# A helical minibinder against a Bacillota exonuclease

The binder covers a patch of a Bacillota exonuclease where several helical segments and their adjoining loops meet, presenting a mixture of hydrophobic, polar and charged side chains.

Target sequence: MVEHRFLAIDFEIANRNMASACSVGIVVFEDGVLVEQFYHLIKPHPTLRRFDEDFIDIHHITPDDVADACEFDALWPSLKPYFEDTYCVAHNAAFDAKVLVSLMNLYDLEDRAFYFVDTVKLSRKVFRFLPNHKLNTVAQALQLNLDHHHALSDSIAAASIVNQLMVLASEFEVKSLCETLGVGIERYVTWE

Starting binder: MSRLKRKLRYQQRYFSQRGSPDAKFFDDIFEKLLKEVDKNDEDDEESREALRELAEDFVDEAEEYMKNKDDNDKFDPQLFIILLKILFFNL

Here is the predicted structure of the unmutated complex.
């Protein structure tokens, strides 16, 4: 694992199938600085192209928006370098991790592991009296000034939560932060 | 304990550099915590418990200090309380 490096990832899905991703956003932090950004729309696999209206109401991505986008297998070679020796961060990490693993399995891309840290679990260790641990609530509690007009805003918010906790704890590696706060790093493996 | 001392000195500089009107309040607490860390440089459970109890007292003091401030002036005291909890809850 590269020390002082992590990525934050955020998927949107078209329907309740975990492999129905219609967008992905990634930001990479190294040494407390955002160094990489990656956002793409995804055309879901042909068997998963139904868009549920409830999901469109949340993320505002329609079938027309992804009509000319590539599928995830074509996108993966561009994404793969970001994941080499890097911890992943997400708010409700089980969701994004399962989307990622489901896509890897759907397209038979490669047999590997991903390591995720859940910012909801970090927040629950730090804040006992928040009304909820939704992304915006946690960001407000840490007094982060976030740009809500950015397509990567959720990835930036999750990464910024981790970075702010690193500063407050004086722990600048994902592993040492998690050890200090008593939060496990979650391993997700393809083909399981 | 030397790792905790380094963390406390890092955070003392961080809050000092923010130019907060609360700087004296924070600095007084940092100095008291640093003195207690020096006094309890042995890494045993009794020393860790003493530090946790002292940190809890300072969290209570900072929460009371914050209640006397207007909402717009509570930002740095809230960060300070978060810092104390992070540094000492897993000690």
């Amino acid at each position: 694992m590269v020390e002082h490096r992590f990525l934050a990832i955020d998927f949107e899905i078209a329907n309740r199938n975990m492999a129905s991703a219609c967008s992905v956003g990634i930001v990479v932090f190294e040494d407390g600085v955002l160094v990489e950004q990656f956002y793409h729309l995804i055309k879901p696999h042909p068997t998963l192209r139904r868009f549920d209206e409830d999901f469109i109401d949340i993320h505002h991505i329609t079938p027309d928006d992804v009509a000319d986008a590539c599928e995830f297998d074509a996108l993966w070679p561009s994404l793969k370098p970001y994941f080499e020796d890097t911890y992943c961060v997400a708010h409700n990490a089980a969701f994004d991790a399962k989307v990622l693993v489901s896509l890897m399995n759907l397209y038979d891309l490669e047999d590997r592991a991903f390591y995720f840290v859940d910012t909801v679990k970090l927040s629950r260790k730090v804040f006992r009296f928040l009304p909820n641990h939704k992304l915006n609530t946690v960001a407000q509690a840490l007094q982060l000034n976030l740009d809500h007009h950015h397509a990567l805003s959720d990835s930036i918010a999750a990464a910024s939560i981790v970075n702010q906790l690193m500063v407050l704890a004086s722990e600048f590696e994902v592993k040492s932060l998690c050890e200090t706060l008593g939060v496990g790093i979650e391993r997700y493996v393809t083909w399981e | 304990m030397s790792r905790l001392k380094r963390k406390l000195r890092y955070q003392q500089r961080y809050f000092s550099q923010r130019g907060s009107p609360d700087a004296k309040f924070f600095d007084d607490i940092f100095e008291k915590l640093l003195k207690e860390v020096d006094k309890n440089d042995e890494d045993d459970e009794e020393s860790r418990e003493a530090l946790r109890e002292l940190a809890e007292d300072f969290v209570d003091e900072a929460e009371e200090y914050m209640k006397n401030k207007d909402d717009n002036d509570k930002f740095d005291p809230q960060l300070f309380i978060i810092l104390l909890k992070i540094l000492f809850f897993n000690l």

The binder has 91 residues, and every residue numbered above 100 here is the target's. Binder helix 1 lies along target V167 to F172, while helix 4 runs from Q143 across F127 and L168 toward L181. Each mutant is made from the incumbent, the best design so far. All structures and binding changes are computational predictions rather than observations.

## 1. Y10→F, K74→L and I86→V

In the starting binder, Y10 rests on target F172, K74 grazes Q143, and I86 sits among V126, L168, A169 and L181. Built from this incumbent, the mutant is predicted to be the weaker binder. The model cannot place it reliably. Valine may underfill the hydrophobic site around position 86, but the three effects cannot be separated.

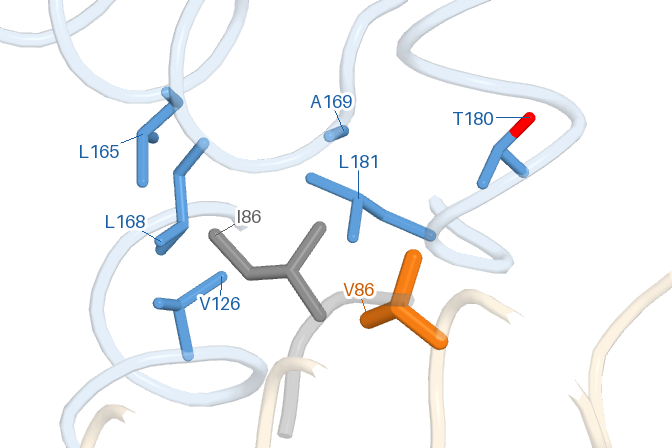
Binder I86→V, with the old side chain gray, the new one orange, and target residues including V126, L168, A169 and L181 blue. The close-ups each come from a single predicted structure, whose polar contacts are dashed; the description keeps to bonds found in a majority of the models.

## 2. Q11→L and F75→Y

Q11, in helix 1, hydrogen-bonds to target S170 and the backbone of V167 and L168. F75, in helix 4, lies against Q143. If these mutations are made, predicted binding is poorer. No dependable complex emerges. Leucine's side chain cannot form hydrogen bonds, a plausible cost, although the hydroxyl added at 75 may also matter.

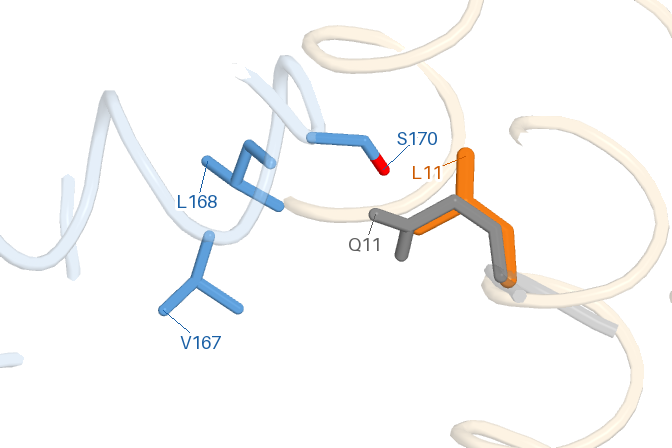
Binder Q11→L, laid onto the earlier design's pose, beside target V167, L168 and S170.

## 3. K74→Q and L83→Y

Both positions are in helix 4, where K74 brushes target Q143 and L83 just reaches L168. Carrying these mutations, the binder forms a modelled interaction weaker than the incumbent's. Its placement is uncertain, so crowding of L168 by the larger tyrosine is only a conjecture.

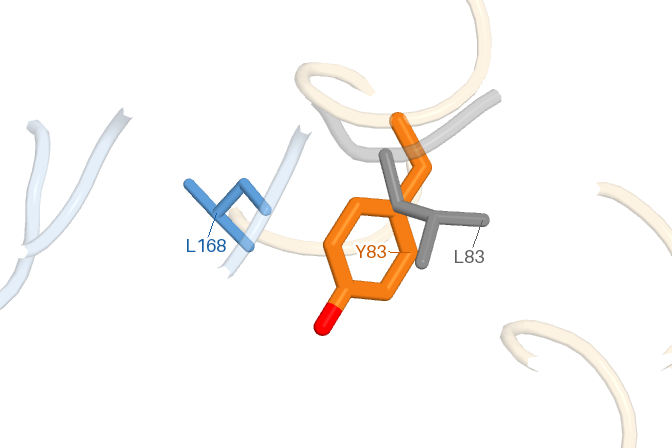
Binder L83→Y beside target L168.

## 4. R3→Y and I82→L

R3, early in helix 1, forms a salt bridge with target E171, and I82, in helix 4, presses on F127 and L168. Were the binder to take on both mutations, the expected result would be a loss of binding. The new contacts are unresolved. Tyrosine gives up the charge pairing and leucine branches differently from isoleucine, so either could be responsible.

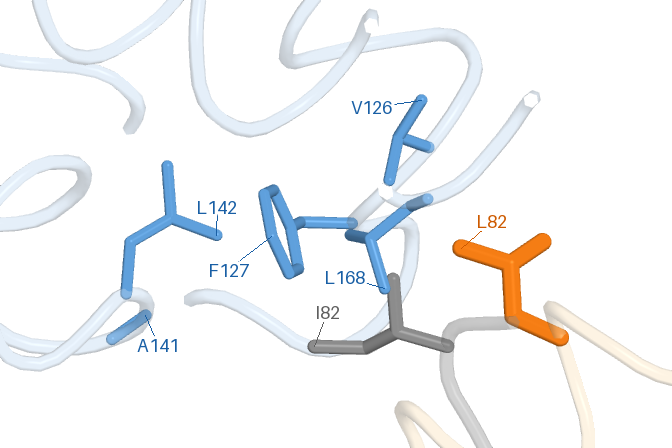
Binder I82→L among target V126, F127, A141, L142 and L168.

## 5. Q11→L and F75→K

Q11, with its hydrogen bonds to target V167, L168 and S170, now changes alongside a lysine in place of the ring against Q143. When binding is computed for this mutant, the result is a loss relative to the incumbent. There is no trustworthy pose. Suspicion falls on the recurring leucine, but both mutants containing it also replace F75.

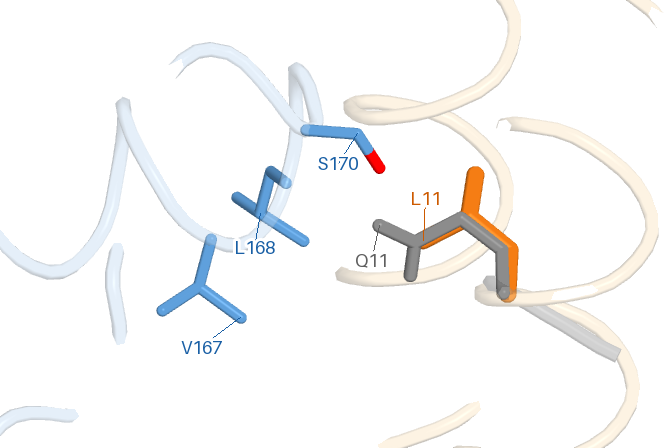
Binder Q11→L, superimposed on the earlier design's pose, with target V167, L168 and S170.

## 6. L79→V and F89→V

L79, in helix 4, leans on target L168, while F89, in the terminal loop, skims R128. As long as these mutations are included, the binder is predicted to underperform the incumbent, which remains the starting design. The bound geometry is unclear, though a shorter side chain at 79 might fall short of L168.

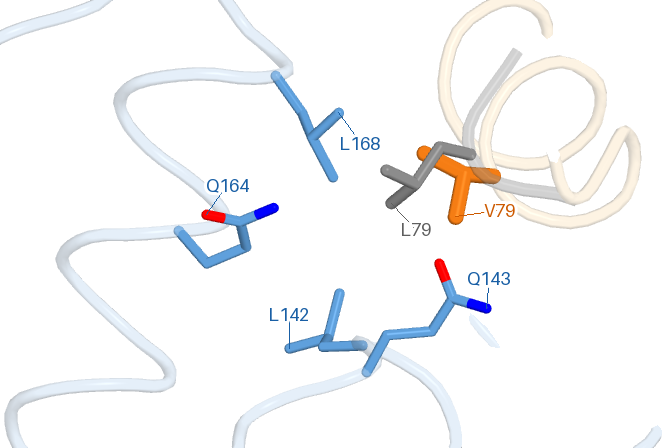
Binder L79→V near target L142, Q143, Q164 and L168.

## 7. Y10→F and Q78→F

Y10 contacts target F172 from helix 1, and Q78 hydrogen-bonds to Q143 from helix 4. Built from the incumbent, this mutant is predicted to be much the stronger binder, and it becomes the new incumbent.

F10 touches V167 as well as F172, and F78 settles against target F127 and F129. Elsewhere, binder F75 gains L142 and L91 gains K125 and V126, while I86 leaves V126 and N90 loses its hydrogen bond to the T180 backbone. Covering exposed aromatic rings probably repays more than a surface hydrogen bond that competes with water, although this comparison isolates neither mutation.

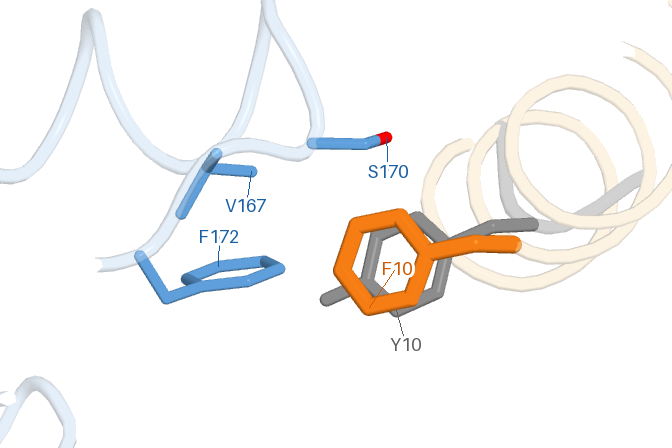
Binder Y10→F with target V167, S170 and F172.

## 8. L54→I, N72→E and N90→F

L54 lies in helix 3, and N72 and N90 lie in loops. None has a lasting target contact in the incumbent. If these mutations are made, binding is expected to be far poorer. No reliable pose results, and the old contacts do not explain the loss. The binder's own fold may be disturbed.

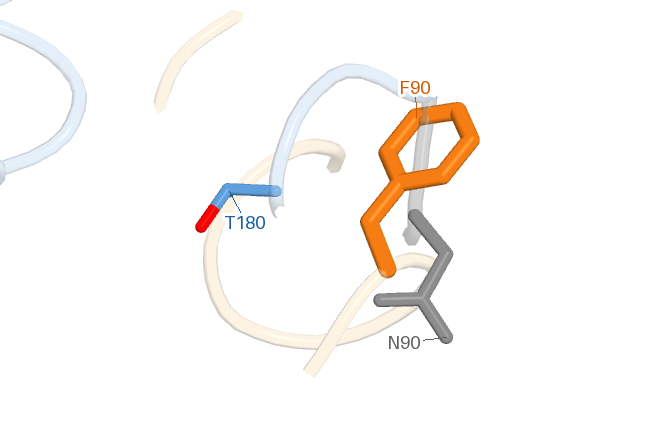
Binder N90→F near target T180.

## 9. I82→T and N90→F

I82 now nestles against target V126, F127 and L168, whereas N90 has no regular partner. Carrying both mutations, the binder forms a predicted interaction far weaker than the incumbent's. The model finds no convincing placement. A small, polar threonine seems ill suited to this hydrophobic cluster, but N90→F, shared with the previous mutant, could also account for the loss.

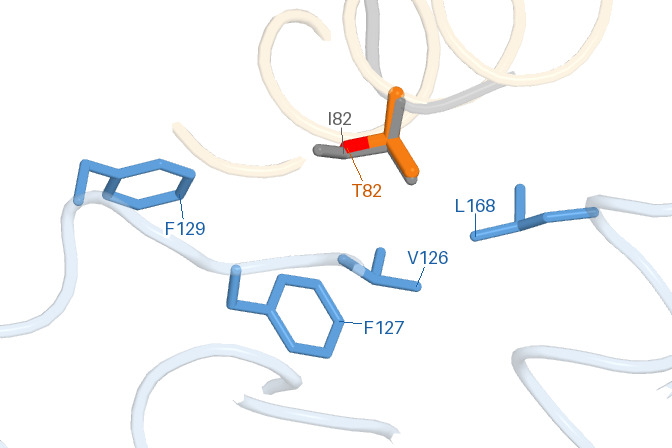
Binder I82→T, laid onto the earlier design's pose, among target V126, F127, F129 and L168.

## 10. K5→E, Q11→T and L83→A

K5, in helix 1, has no persistent target contact. Q11 retains its hydrogen bonds and lies against target L168, which L83 only grazes. Were the binder to take on these mutations, the computed result would be an improvement in binding. All three pass into the new incumbent.

T11 keeps only the hydrogen bond to S170, and A83 now fits against L168. Binder K7 loses a hydrogen bond to the A169 backbone, and L91 leaves K125. Smaller side chains may let the helices seat more comfortably around L168, but no single mutation can be credited.

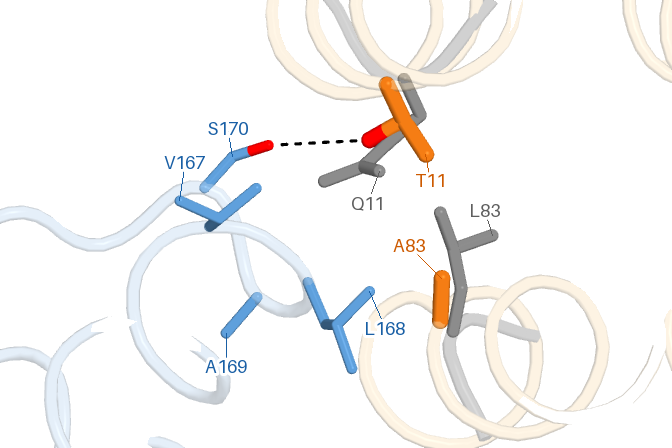
Binder Q11→T and L83→A beside target V167, L168, A169 and S170.

## 11. Y14→T

Y14, in helix 1, hydrogen-bonds to target Q164 and covers V167. When binding is modelled for this mutant, the result is a large loss relative to the incumbent. T14 still touches V167, but the Q164 bond disappears and binder F10 loses V167. Tyrosine apparently supplies both a broad packing surface and a far-reaching hydroxyl, which the short threonine cannot reproduce.

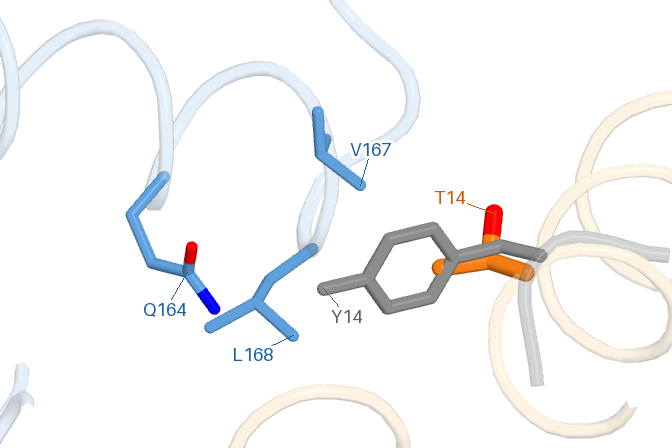
Binder Y14→T with target Q164, V167 and L168.

## 12. R3→P, F78→Y and F89→I

R3 pairs with target E171, F78 lies on F127 and F129, and F89 has no stable contact. As long as these mutations are included, the binder is expected to underperform the incumbent by a wide margin.

P3 loses the salt bridge, and binder K7 no longer packs against E171. Y78 keeps F127 but loses F129, while I89 picks up T180. Both binding helices thus surrender contacts, which probably outweighs the addition in the loop.

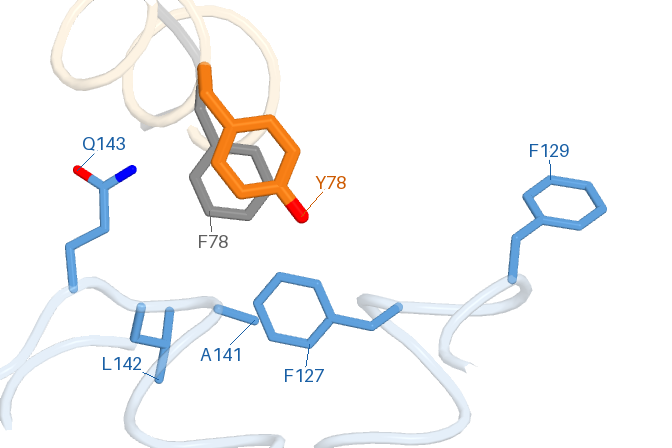
Binder F78→Y near target F127, F129, A141, L142 and Q143.

## 13. L87→K

L87, late in helix 4, makes only glancing contact with target L168 and A169. Built from the incumbent, the mutant is predicted to bind neither more strongly nor more weakly, and it is not retained. K87 hydrogen-bonds to S170 and the L168 backbone. The cost of desolvating and immobilizing a lysine may cancel that benefit.

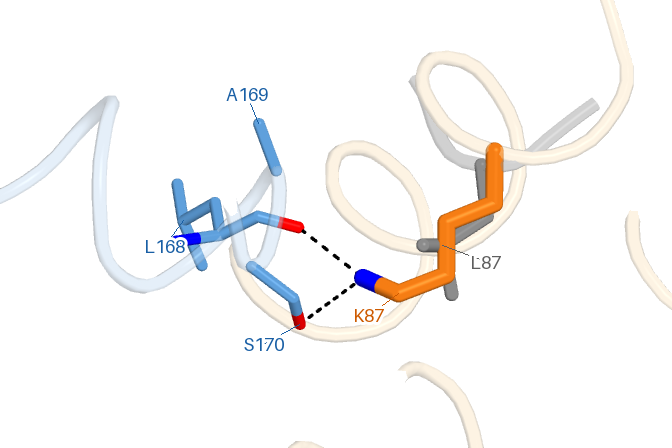
Binder L87→K beside target L168, A169 and S170.

## 14. F75→T

F75 spans target L142 and Q143 from helix 4. If this mutation is made, binding is expected to be poorer. T75 touches Q143 and hydrogen-bonds to it, but loses L142, and binder I82 loses V126. The new polar contact seems worth less than the ring's hydrophobic coverage.

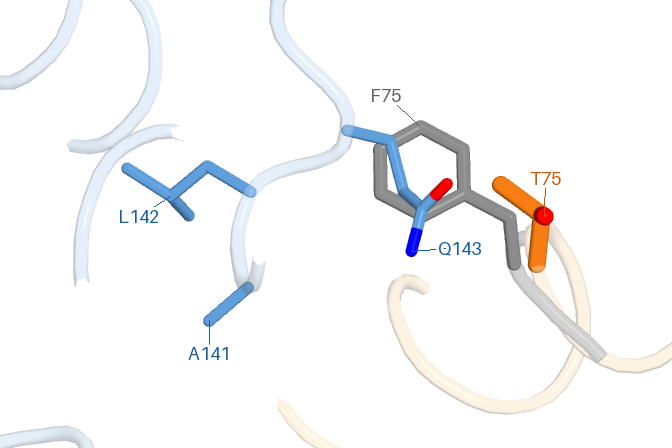
Binder F75→T with target A141, L142 and Q143.

## 15. F89→G

F89 sits in the terminal loop without a consistent target partner. Carrying glycine here, the binder forms a modelled interaction stronger than the incumbent's, and the mutant takes its place. G89 has no consistent partner either, so contacts do not explain the gain. Removing an unengaged ring, or freeing the backbone, may help the tail settle.

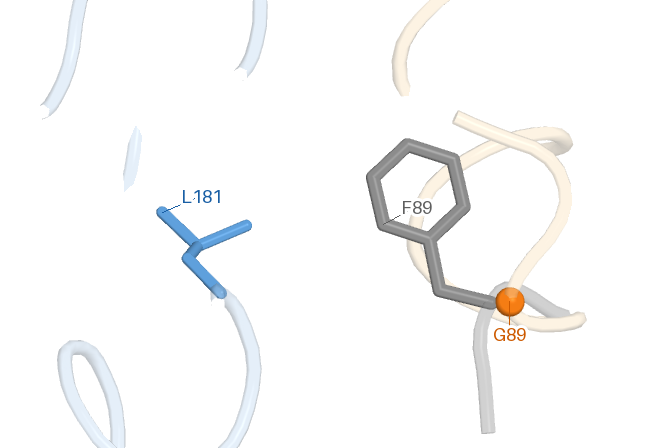
Binder F89→G near target L181.

## 16. F10→Y

F10, in helix 1, now meets target V167, S170 and F172. Were the binder to take back its original tyrosine, the predicted result would be essentially no change in binding, so F10 stays. Y10 meets the same residues, and binder K7 gains a backbone hydrogen bond to S170. The hydroxyl appears unimportant in this setting, which suggests that Q78→F drives the gain in mutant 7.

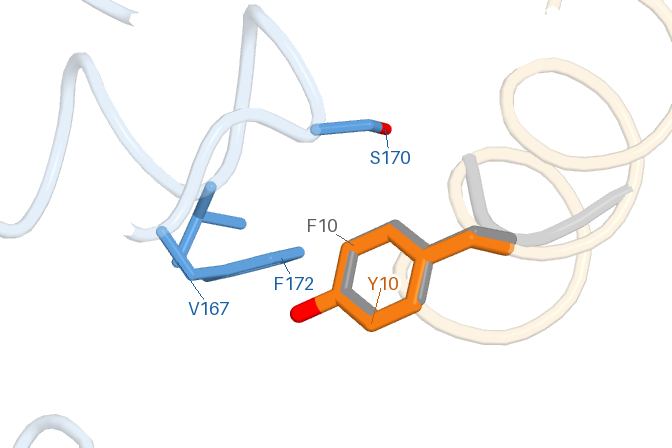
Binder F10→Y with target V167, S170 and F172.

## 17. F78→M

F78 bridges target F127 and F129 from helix 4. When binding is computed for this mutant, the result is approximate parity with the incumbent, which is kept. M78 touches F129 but not F127, and binder I82 now reaches F129 too. A flexible hydrophobic side chain apparently can replace the ring when a neighbor shares the coverage.

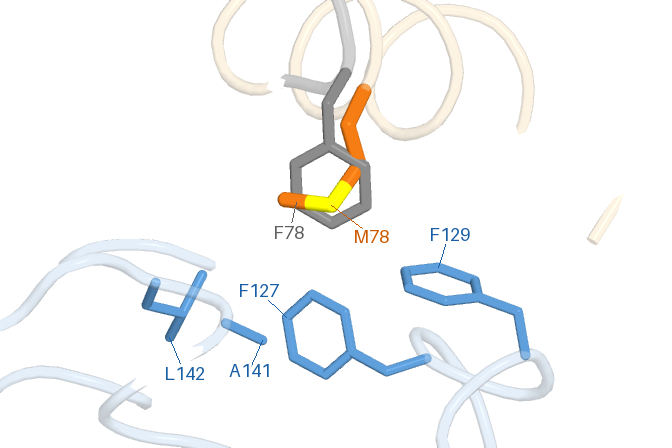
Binder F78→M among target F127, F129, A141 and L142.

## The resulting design

The best design is mutant 15, which carries K5→E, Y10→F, Q11→T, Q78→F, L83→A and F89→G. It is predicted to bind far better than the start, through a confidently modelled interface.

Final binder: MSRLERKLRFTQRYFSQRGSPDAKFFDDIFEKLLKEVDKNDEDDEESREALRELAEDFVDEAEEYMKNKDDNDKFDPFLFIIALKILFGNL

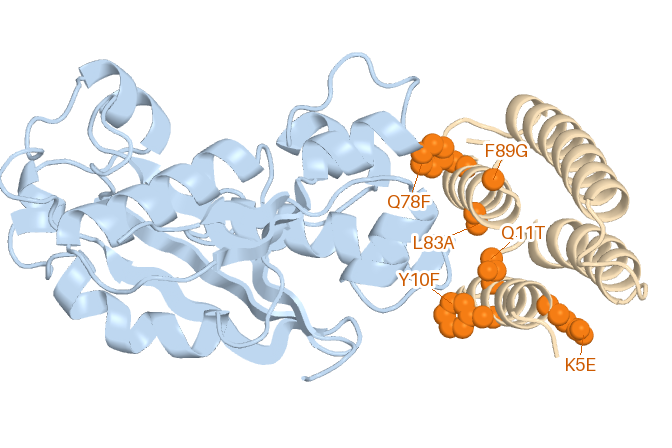
The whole final complex, with the target pale blue, the binder pale orange, and side chains that differ from the start as orange spheres.

## What this target wants from a binder

The predictions favor a hydrophobic face on binder helix 4. Position 78 suits phenylalanine or methionine beside target F127 and F129, and position 75 prefers phenylalanine to threonine over L142 and Q143. L79, I82 and a small A83 surround target L168, while I86 covers A169 and L181. Support for these last four positions comes only from combined mutations.

On helix 1, the predictions favor mixed chemistry: R3 and K7 paired with target E171, phenylalanine or tyrosine at 10 against F172, and a hydrogen-bonding residue such as threonine at 11 for S170. The clearest case is Y14, which reaches Q164 while covering V167. In the terminal loop, glycine is preferred to phenylalanine at 89.

The predictions argue against trading the rings at 14 and 75 for a short polar side chain. More tentatively, they disfavor leucine at 11, tyrosine at 78 or 83, phenylalanine at 90, and replacing R3 or I82. Added hydrogen bonds at 75 and 87 bring no predicted gain, so well-fitted hydrophobic coverage appears to be the better guide on helix 4.